# Nanobody variants against UPF0235 protein DMENIID0002_01370

Target sequence: MQYMSKIFNYNPNKKLAIIALKVKANAKTNKIGEFVIINNQYHLKLSIKAVPKDGKANDAIVNFLSKEWKICKNNFEIILGHTNILKLLAIKNIELDYLNLHLKHYIHKIEV

Starting nanobody sequence: QWQLVESGGGLVQAGGSLRLSCTASGFTLRGHLAGWYRQTAGNEREWVAFILRDGSPFYADSVKGRFTISRDNAKNTVYLQMNSLKPEDTAVYYCAAKPAGSSSSGPDLAYWGQGTPVTVSS

Modelled complex:
């Protein structure tokens, strides 16, 4: 769908996706929220129990998403974010259809 | 002691081009993710482009087709070629770099440059 291509970046030649995240660390539960727009870019909201210290939040994000999406941990990489709250997640060796299968659950119907 | 130094900013007419450079000292960019952010007054920094260790580039929607990121590991430098510039591209541009890998421990803050201003006049 066209709006899915606006929600995250995907390079089909490299099979590589970039997803922006808005992370709440030190949360009571690990939870994947829905996509929201921040600075004209979509971000997936994410709650992580880990404290935002010494890379623990980044490790917890990768561990959690690996389990939830059944994607090998080594395929994930947290790349540069503007703040500890706003991060970019790279996913390597990923098919677009497989990733969309999981991500569609986090999108409320924006328009019909 | 490490730093990133941006250069190549300035004033340019709409439709023009600029090439930004970001050179690392005190560390080698070859093991790092690198990218460009920009910031306009009153707003948070927004990402513009990233380049991964293997040379894979990624761009924000607003710059796709106009901007090209590249790296030259021999010169320890990352470039941003900006073509077809628009007044909306006016911002301070920041270079950032970080060691690749989700297993980094300790404070995993990106290295940031001081910024180079770009003004695109109509």
């Amino acid at each position: 769908m066209q709006y899915m291509s606006k929600i995250f970046n995907y390079n089909p030649n490299k099979k590589l996706a970039i997803i922006a995240l808005k992370v709440k660390a030190n949360a009571k539960t690990n939870k994947i929220g829905e996509f929201v727009i921040i600075n004209n870019q979509y971000h997936l909201k994410l709650s992580i129990k880990a404290v935002p210290k010494d890379g623990k939040a980044n490790d917890a994000i990768v561990n959690f998403l690996s389990k939830e999406w059944k994607i090998c941990k080594n395929n994930f990489e947290i790349i540069l974010g503007h703040t500890n709250i706003l991060k970019l997640l790279a996913i390597k060796n990923i098919e677009l259809d497989y990733l969309n299968l999981h991500l569609k659950h986090y999108i409320h119907k924006i328009e019909v | 002691q490490w730093q990133l130094v941006e250069s190549g900013g300035g004033l340019v007419q709409a439709g023009g081009s600029l090439r930004l450079s970001c050179t690392a000292s005190g560390f080698t960019l070859r093991g790092h993710l690198a990218g460009w952010y920009r910031q306009t007054a009153g707003n948070e920094r927004e990402w513009v482009a990233f380049i991964l260790r293997d040379g894979s580039p990624f761009y924000a929607d607003s710059v796709k087709g106009r901007f090209t990121i590249s790296r030259d590991n021999a010169k320890n430098t990352v470039y941003l070629q900006m073509n077809s510039l628009k007044p909306e591209d006016t911002a301070v541009y920041y270079c950032a770099a970080k060691p690749a890998g989700s297993s980094s421990s300790g404070p995993d803050l990106a290295y940031w440059g001081q910024g180079t201003p770009v003004t695109v006049s109509s």

All structures and binding effects described here were predicted by computation, and none was measured.

## Design 1

Three mutations were made in the nanobody: Gly35 to Tyr, Phe58 to Val and Gly101 to Arg. The design ranked far lower than the starting sequence, which remained the baseline. Phe58 in CDR2 had rested against target Asn11, Leu16 and Ile18, and the Gly101 backbone in CDR3 had hydrogen-bonded to target Glu77. Valine may have covered that strand surface poorly, but no reliable complex was obtained, leaving the cause uncertain.

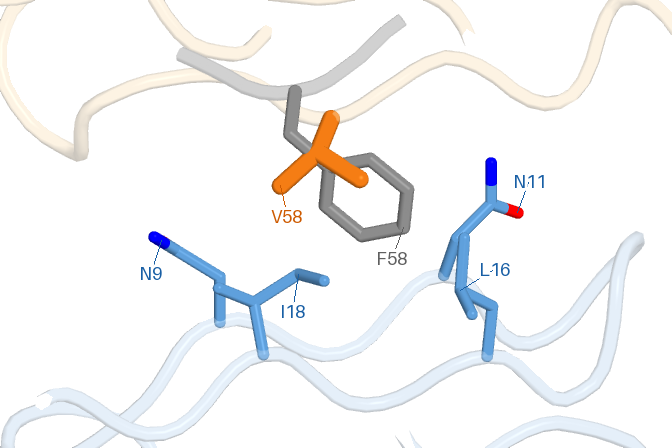
Phe58 to Val near target Asn9, Asn11, Leu16 and Ile18, with the old side chain gray, the new one orange and target residues blue. Dashes in these pictures mark polar contacts in a single prediction; the text counts only contacts that most of the models share.

## Design 2

Ala100 to Phe and Gly101 to Ser, both in CDR3, were together predicted to be neutral and were not kept. Phenylalanine only grazed target Glu77, as alanine had, so its ring added little interface. Ser101 lost the backbone hydrogen bond to that glutamate, suggesting that the bond was dispensable in this setting.

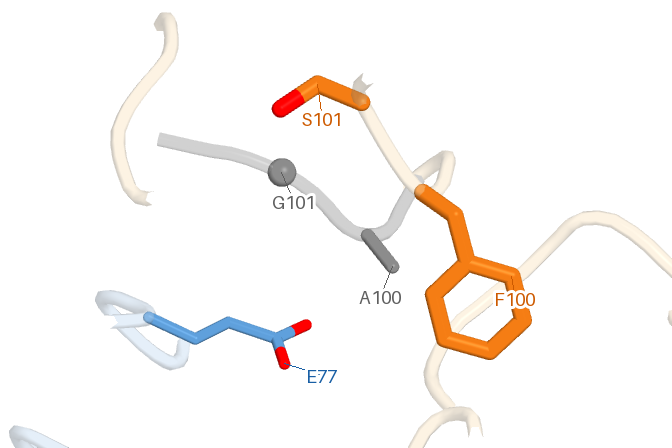
Gly101 to Ser and Ala100 to Phe beside target Glu77.

## Design 3

Phe50 to Val and Leu52 to Met in CDR2, with Ala96 to Met in CDR3, ranked level with the baseline, which stayed in place. Phe50 had covered target Ile79, Leu80 and Leu88, whereas valine reached only Leu80. Met52 retained contact with target Leu16, and Met96 settled against target Leu80. The nanobody shifted, gaining a salt bridge from Lys98 to target Glu77 while its Tyr37, Lys98 and Ala110 lost contacts with target Leu80. Gains and losses may have cancelled.

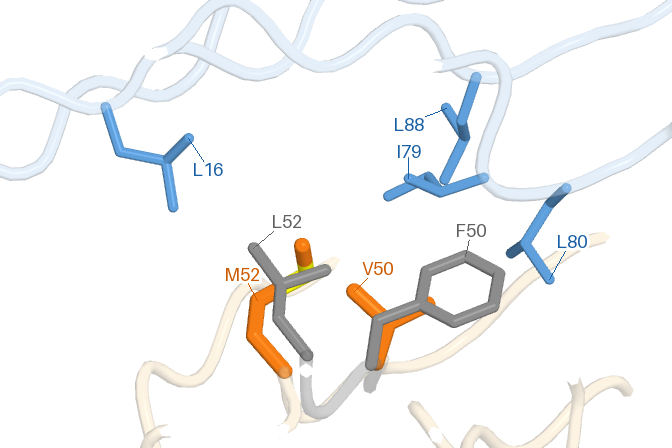
Phe50 to Val and Leu52 to Met with target Leu16, Ile79, Leu80 and Leu88.

## Design 4

Leu33 to Asn in CDR1 was combined with Ala100 to Gly and Pro107 to Ser in CDR3. The set was expected to enhance affinity and became the baseline. Leu33 had lain against target Glu77 and Ile79; asparagine kept the Ile79 contact and hydrogen-bonded to Glu77, a plausibly better match for a carboxylate. The two CDR3 positions made little contact before or after, though they may have affected loop shape. Nanobody Ser56 also gained a hydrogen bond to target Lys14, while Tyr37 in the framework lost its bond to the target Leu80 backbone.

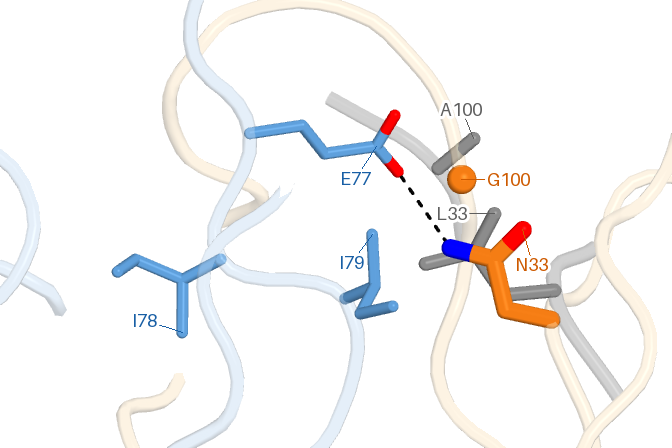
Leu33 to Asn and Ala100 to Gly near target Glu77, Ile78 and Ile79.

## Design 5

The CDR3 mutations Ser104 to Asp and Gly106 to Thr were expected to leave affinity about unchanged, and the baseline stood. Gly106 had shared a backbone hydrogen bond with target Gly55. Threonine instead bonded to Asn58 and Asp59 on the target helix and touched Val62, while the nanobody's Asp104 found no lasting partner. This looked like an even exchange of contacts.

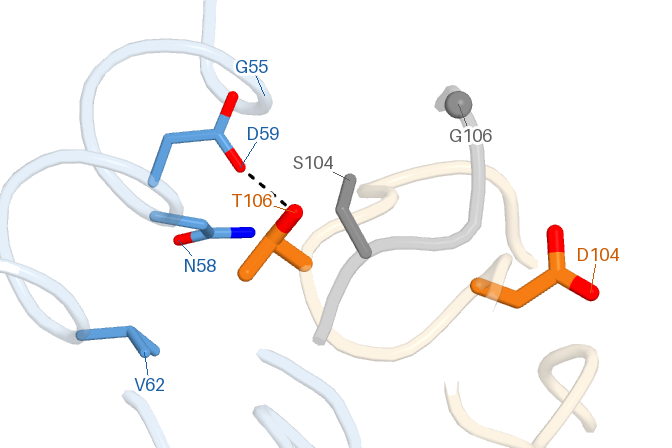
Gly106 to Thr and Ser104 to Asp near target Gly55, Asn58, Asp59 and Val62, with the old nanobody overlaid on the new pose.

## Design 6

With Gly100 to Tyr, Ser103 to Leu and Gly106 to His, the nanobody was expected to be a much weaker binder, and the set was dropped. Of the three original residues, only Gly106 had made a firm contact, its backbone bond to target Gly55. Three larger side chains may have disturbed CDR3, but the variant could not be placed on the target with confidence.

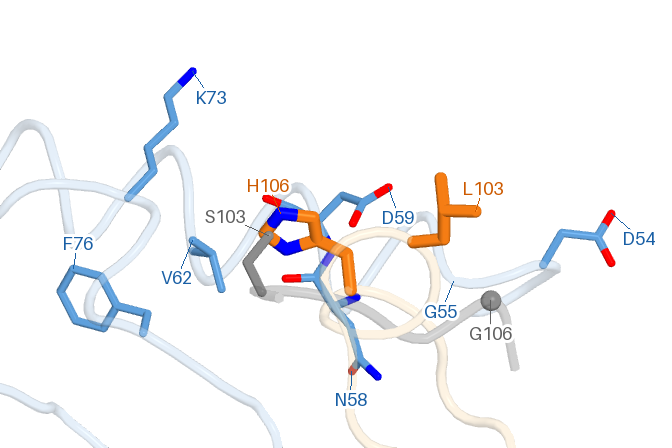
Gly106 to His and Ser103 to Leu overlaid on the earlier pose, near target Gly55, Asn58, Asp59, Val62 and Phe76.

## Design 7

Gly35 to Leu in CDR1 and Asp108 to Trp in CDR3 were predicted to be deleterious as a pair and were discarded. Tryptophan stayed against target Gly55 and Asn58 but lacked the aspartate's hydrogen bond to Asn58. Leu35 reached target Leu80 as nanobody Phe50 lost it. Either the missing polar bond or competition for that leucine could account for the result.

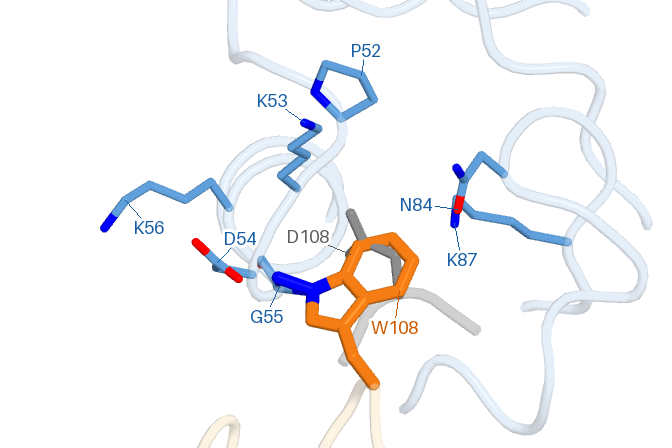
Asp108 to Trp among target Pro52, Asp54, Gly55, Asn84 and Lys87.

## Design 8

The combination of Phe50 to Trp, Ser56 to Val and Gly100 to Leu ranked far lower and was not retained. No dependable pose emerged. In the baseline, Phe50 had fitted among target Ile18, Ile79, Leu80 and Leu88, where tryptophan may have been too large. Valine also lacked the hydroxyl of Ser56, which had hydrogen-bonded to target Lys14.

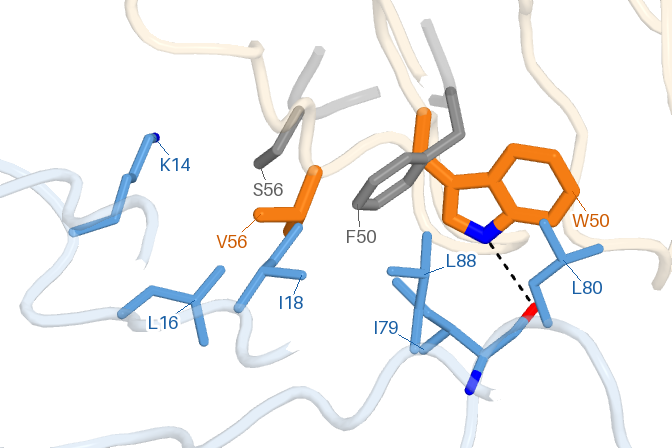
Phe50 to Trp and Ser56 to Val with target Lys14, Ile18, Ile79, Leu80 and Leu88.

## Design 9

Leu52 to Val in CDR2, paired with Gly101 to Asp in CDR3, was expected to reduce affinity, so the baseline held. Leu52 had pressed against target Ile79, which the shorter valine only brushed. Asp101 lost the backbone bond to target Glu77 and brought a like charge near it, possibly causing repulsion. Nanobody Ser56 also let go of target Lys14.

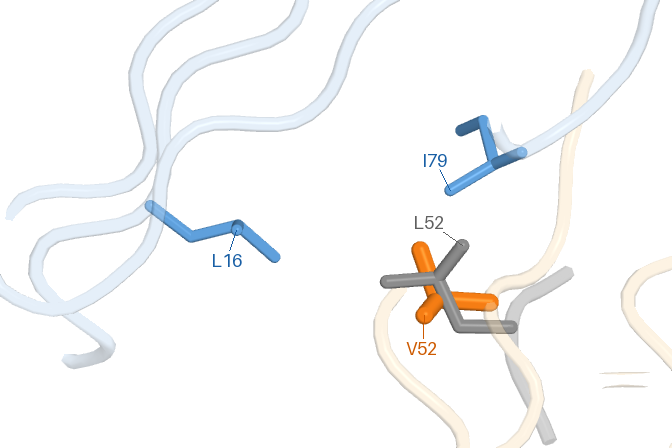
Leu52 to Val beside target Leu16 and Ile79.

## Design 10

CDR3 received Lys98 to Val and Ser102 to Trp. This design ranked lower and was set aside. Val98 touched target Ile79 as well as Leu80, the lysine's partner. Unlike serine, Trp102 engaged target Val62, Phe76 and Ile78 and bonded to the Lys73 backbone. However, nanobody Asn33, Phe50 and Asp108 each lost a packing contact, which may have outweighed these additions.

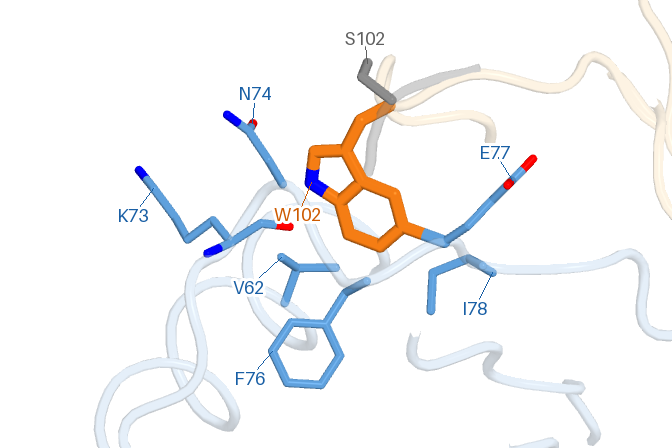
Ser102 to Trp near target Val62, Lys73, Phe76 and Ile78.

## Design 11

Asn33 to Tyr with Ser103 to Val was predicted to be neutral, and neither was adopted. Tyrosine preserved both the hydrogen bond to target Glu77 and the contact with Ile79, suggesting that bonding ability mattered more than size at this CDR1 position. Val103 gained a hydrophobic contact with target Val62, while CDR2 lost its Leu52 contact with target Ile79 and its Ser56 bond to target Lys14.

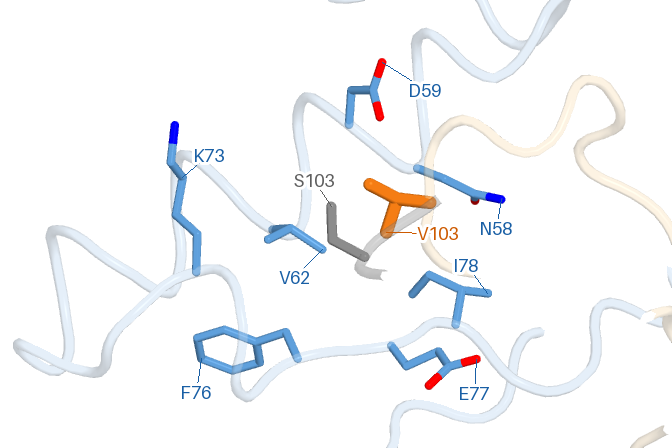
Ser103 to Val near target Asp59, Val62, Phe76 and Ile78.

## Design 12

A nanobody carrying Asn33 to Leu, Gly101 to His and Ser104 to Lys was expected to be a weaker binder and did not replace the baseline. Leu33 and His101 both gave up hydrogen bonds to target Glu77, and Lys104 in CDR3 made no stable contact. A new salt bridge from nanobody Arg53 to that glutamate apparently did not make up for these and other losses.

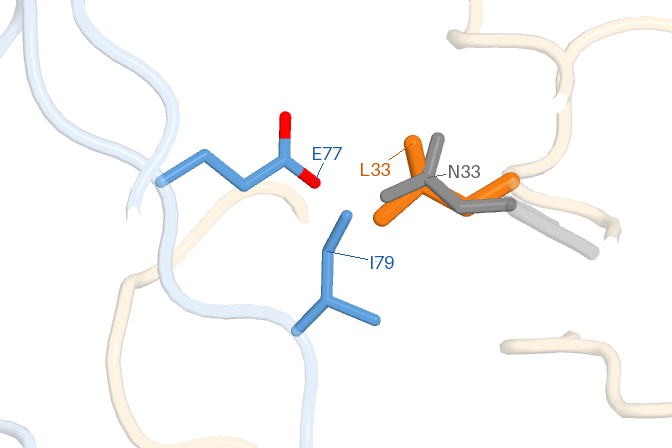
Asn33 to Leu beside target Glu77 and Ile79.

## Design 13

Gly35 to Ser in CDR1 and Ser104 to Thr in CDR3 together ranked lower and were not kept. Both positions had at most glancing contact before and after, so their own contacts did not explain the result. Elsewhere, the nanobody gained an Asp108 salt bridge to target Lys87 but lost contacts with target Lys14, Gly55 and Ile79, hinting at an indirect effect.

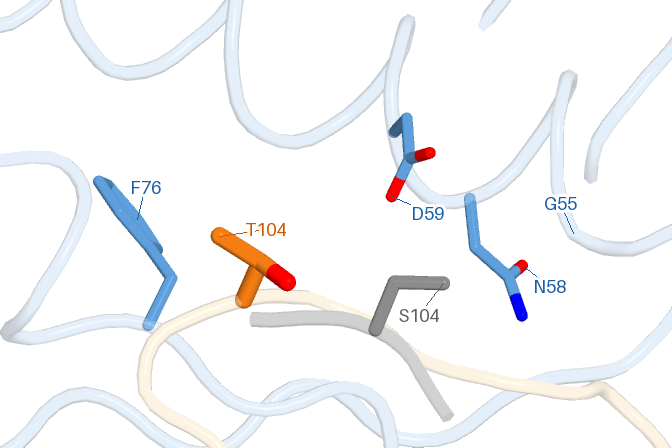
Ser104 to Thr near target Gly55, Asn58, Asp59 and Phe76.

## Design 14

The CDR3 pair Gly106 to Met and Ala110 to Glu was predicted to be beneficial, and both entered the baseline. Met106 traded the backbone bond to target Gly55 for one to Asn58 and laid its hydrophobic side chain on target Val62. Where alanine had hardly reached the target, Glu110 lay along target Leu80 and Gly81 and bonded to the backbones of Gly81 and His82. Nanobody Ser107 and Asp108 also gained hydrogen bonds, so the pair may have seated the whole loop more firmly.

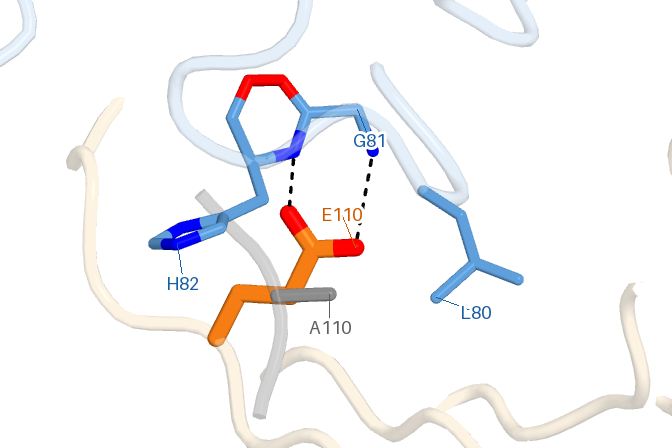
Ala110 to Glu beside target Leu80, Gly81 and His82.

## Design 15

Gly35 to Lys in CDR1 and Gly100 to Asp in CDR3 were expected to reduce affinity sharply and were dropped. The glycines had only skimmed target Leu80 and Glu77, respectively, and the variant gave no trustworthy complex. A charge beside the hydrophobic leucine could have been costly, although the earlier uncharged replacements at nanobody position 35 suggested a more general lack of room.

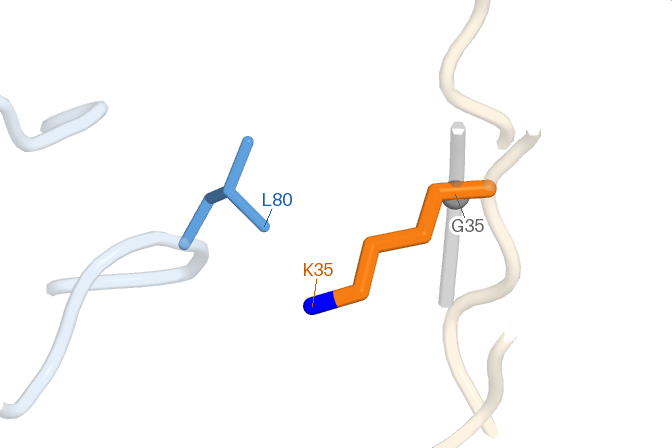
Gly35 to Lys beside target Leu80.

## Design 16

Ser105 to Tyr was combined with the reversion Met106 to Gly. The design ranked lower, leaving the baseline intact. Ser105 had hydrogen-bonded to the target Ile78 backbone, and Met106 had engaged target Asn58 and Val62. Their replacements made only faint contacts, consistent with this stretch of CDR3 losing its hold on both strand and helix.

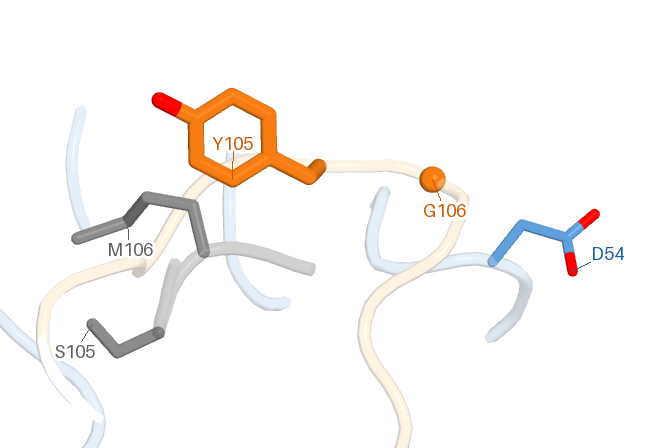
Ser105 to Tyr and Met106 to Gly near target Asp54, with the old nanobody overlaid on the new pose.

## Design 17

Gly35 to Thr with Ser102 to Gly was predicted to be deleterious and was not carried forward. Threonine contacted target Leu80 more closely than glycine had, while Gly102 in CDR3 lost the serine's contact with target Asn74. That loss may have mattered, though the result again fitted a preference for glycine at nanobody position 35.

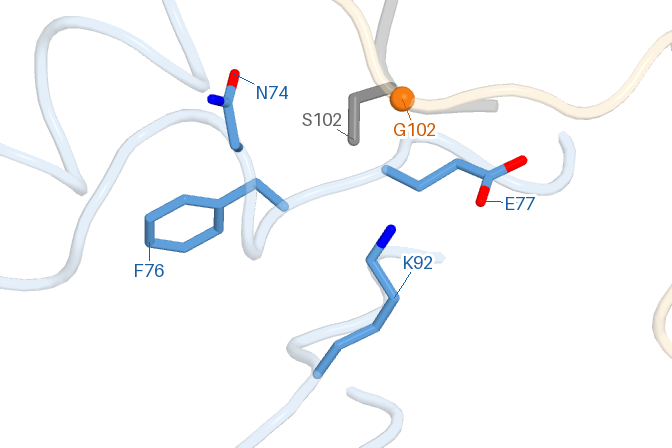
Ser102 to Gly near target Asn74, Phe76, Glu77 and Lys92.

## Design 18

After Lys98 to Phe and Ser105 to Met, the nanobody was expected to be a far weaker binder, and the baseline was retained. Phe98 kept target Ile79 and Leu80 but exchanged Ile78 for His82. Met105 lost the serine's bond to the target Ile78 backbone, and nanobody Ser107 and Asp108 lost bonds to target Asn58 and Asp54, respectively. The polar network along CDR3 appeared to have loosened.

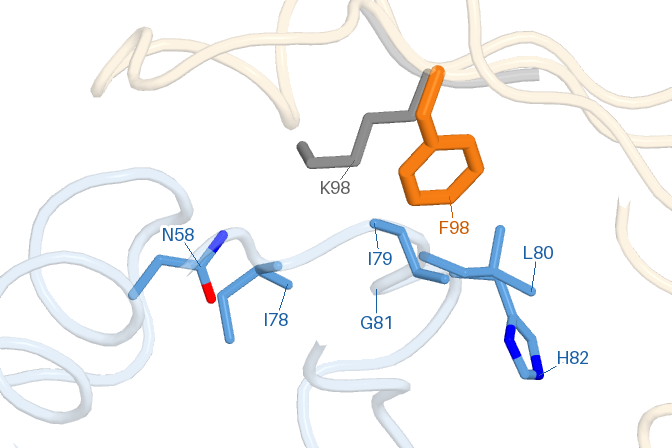
Lys98 to Phe with target Asn58, Ile78, Ile79, Leu80 and His82.

## Design 19

Phe50 to Leu in CDR2 and Glu110 to Val in CDR3 ranked higher as a pair, and both were kept. Leucine retained target Leu88 but not the ring's contacts with Ile18 and Ile79, and valine gave up the bonds to target Gly81 and His82. These local losses did not explain the gain. It may have arisen elsewhere, as nanobody Leu52 reached target Leu16 and Asp108 in CDR3 formed a salt bridge with target Lys87.

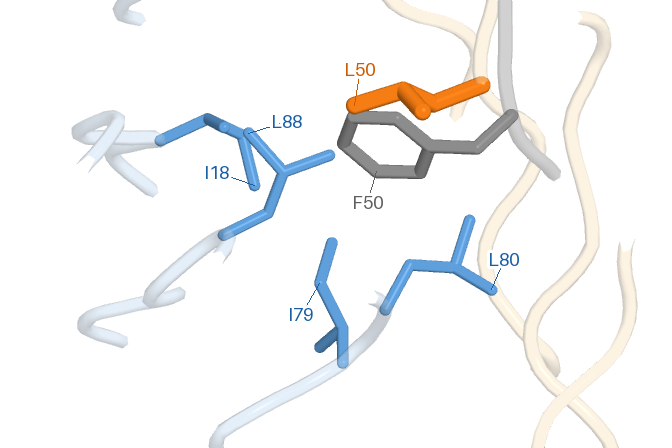
Phe50 to Leu among target Ile18, Ile79, Leu80 and Leu88.

## Final design and target preferences

Design 19 was the best overall and ranked far higher than the start. It carried Leu33 to Asn, Phe50 to Leu, Ala100 to Gly, Gly106 to Met, Pro107 to Ser and Ala110 to Val, and its interface was predicted with confidence.

Final nanobody sequence: QWQLVESGGGLVQAGGSLRLSCTASGFTLRGHNAGWYRQTAGNEREWVALILRDGSPFYADSVKGRFTISRDNAKNTVYLQMNSLKPEDTAVYYCAAKPGGSSSSMSDLVYWGQGTPVTVSS

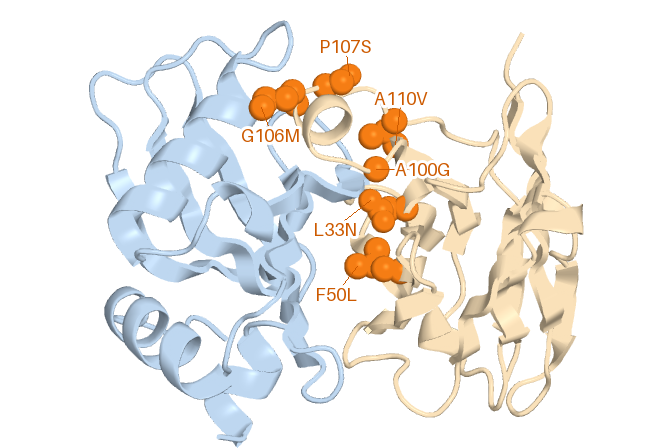
The whole final complex, with the target pale blue, the nanobody pale orange and side chains that differ from the start as orange spheres.

Because mutations always came in groups, preferences at single positions remained inferences. The predictions favored hydrophobic cover over the target's strands: nanobody Trp47 and Leu50 on target Leu88, Leu52 and Phe58 around target Leu16, and the long Lys98 side chain along target Ile78 to Leu80. At target Glu77 they favored polar partners, namely a hydrogen-bonding Asn or Tyr at nanobody position 33, supported by Arg53 and the Gly101 backbone.

In CDR3, the favored arrangement had a small, polar Ser105 bonded to the target Ile78 backbone, methionine at position 106, and the backbone of residues 105 to 107 bonded to target Asn58. The nanobody's acidic Asp108 served both target Asn58 and Lys87, while its position 110 did not require hydrogen bonds.

The predictions disfavored designs that replaced nanobody Gly35 or Lys98, enlarged Ser105, put tryptophan at position 50 or 108, or placed a charge at 101. Designs replacing Gly100 also fared poorly, although phenylalanine had been tolerated there in the starting background. Overall, they favored preserving the strand cover and the polar bonds to target Glu77 and Asn58 over adding bulky side chains for extra contact.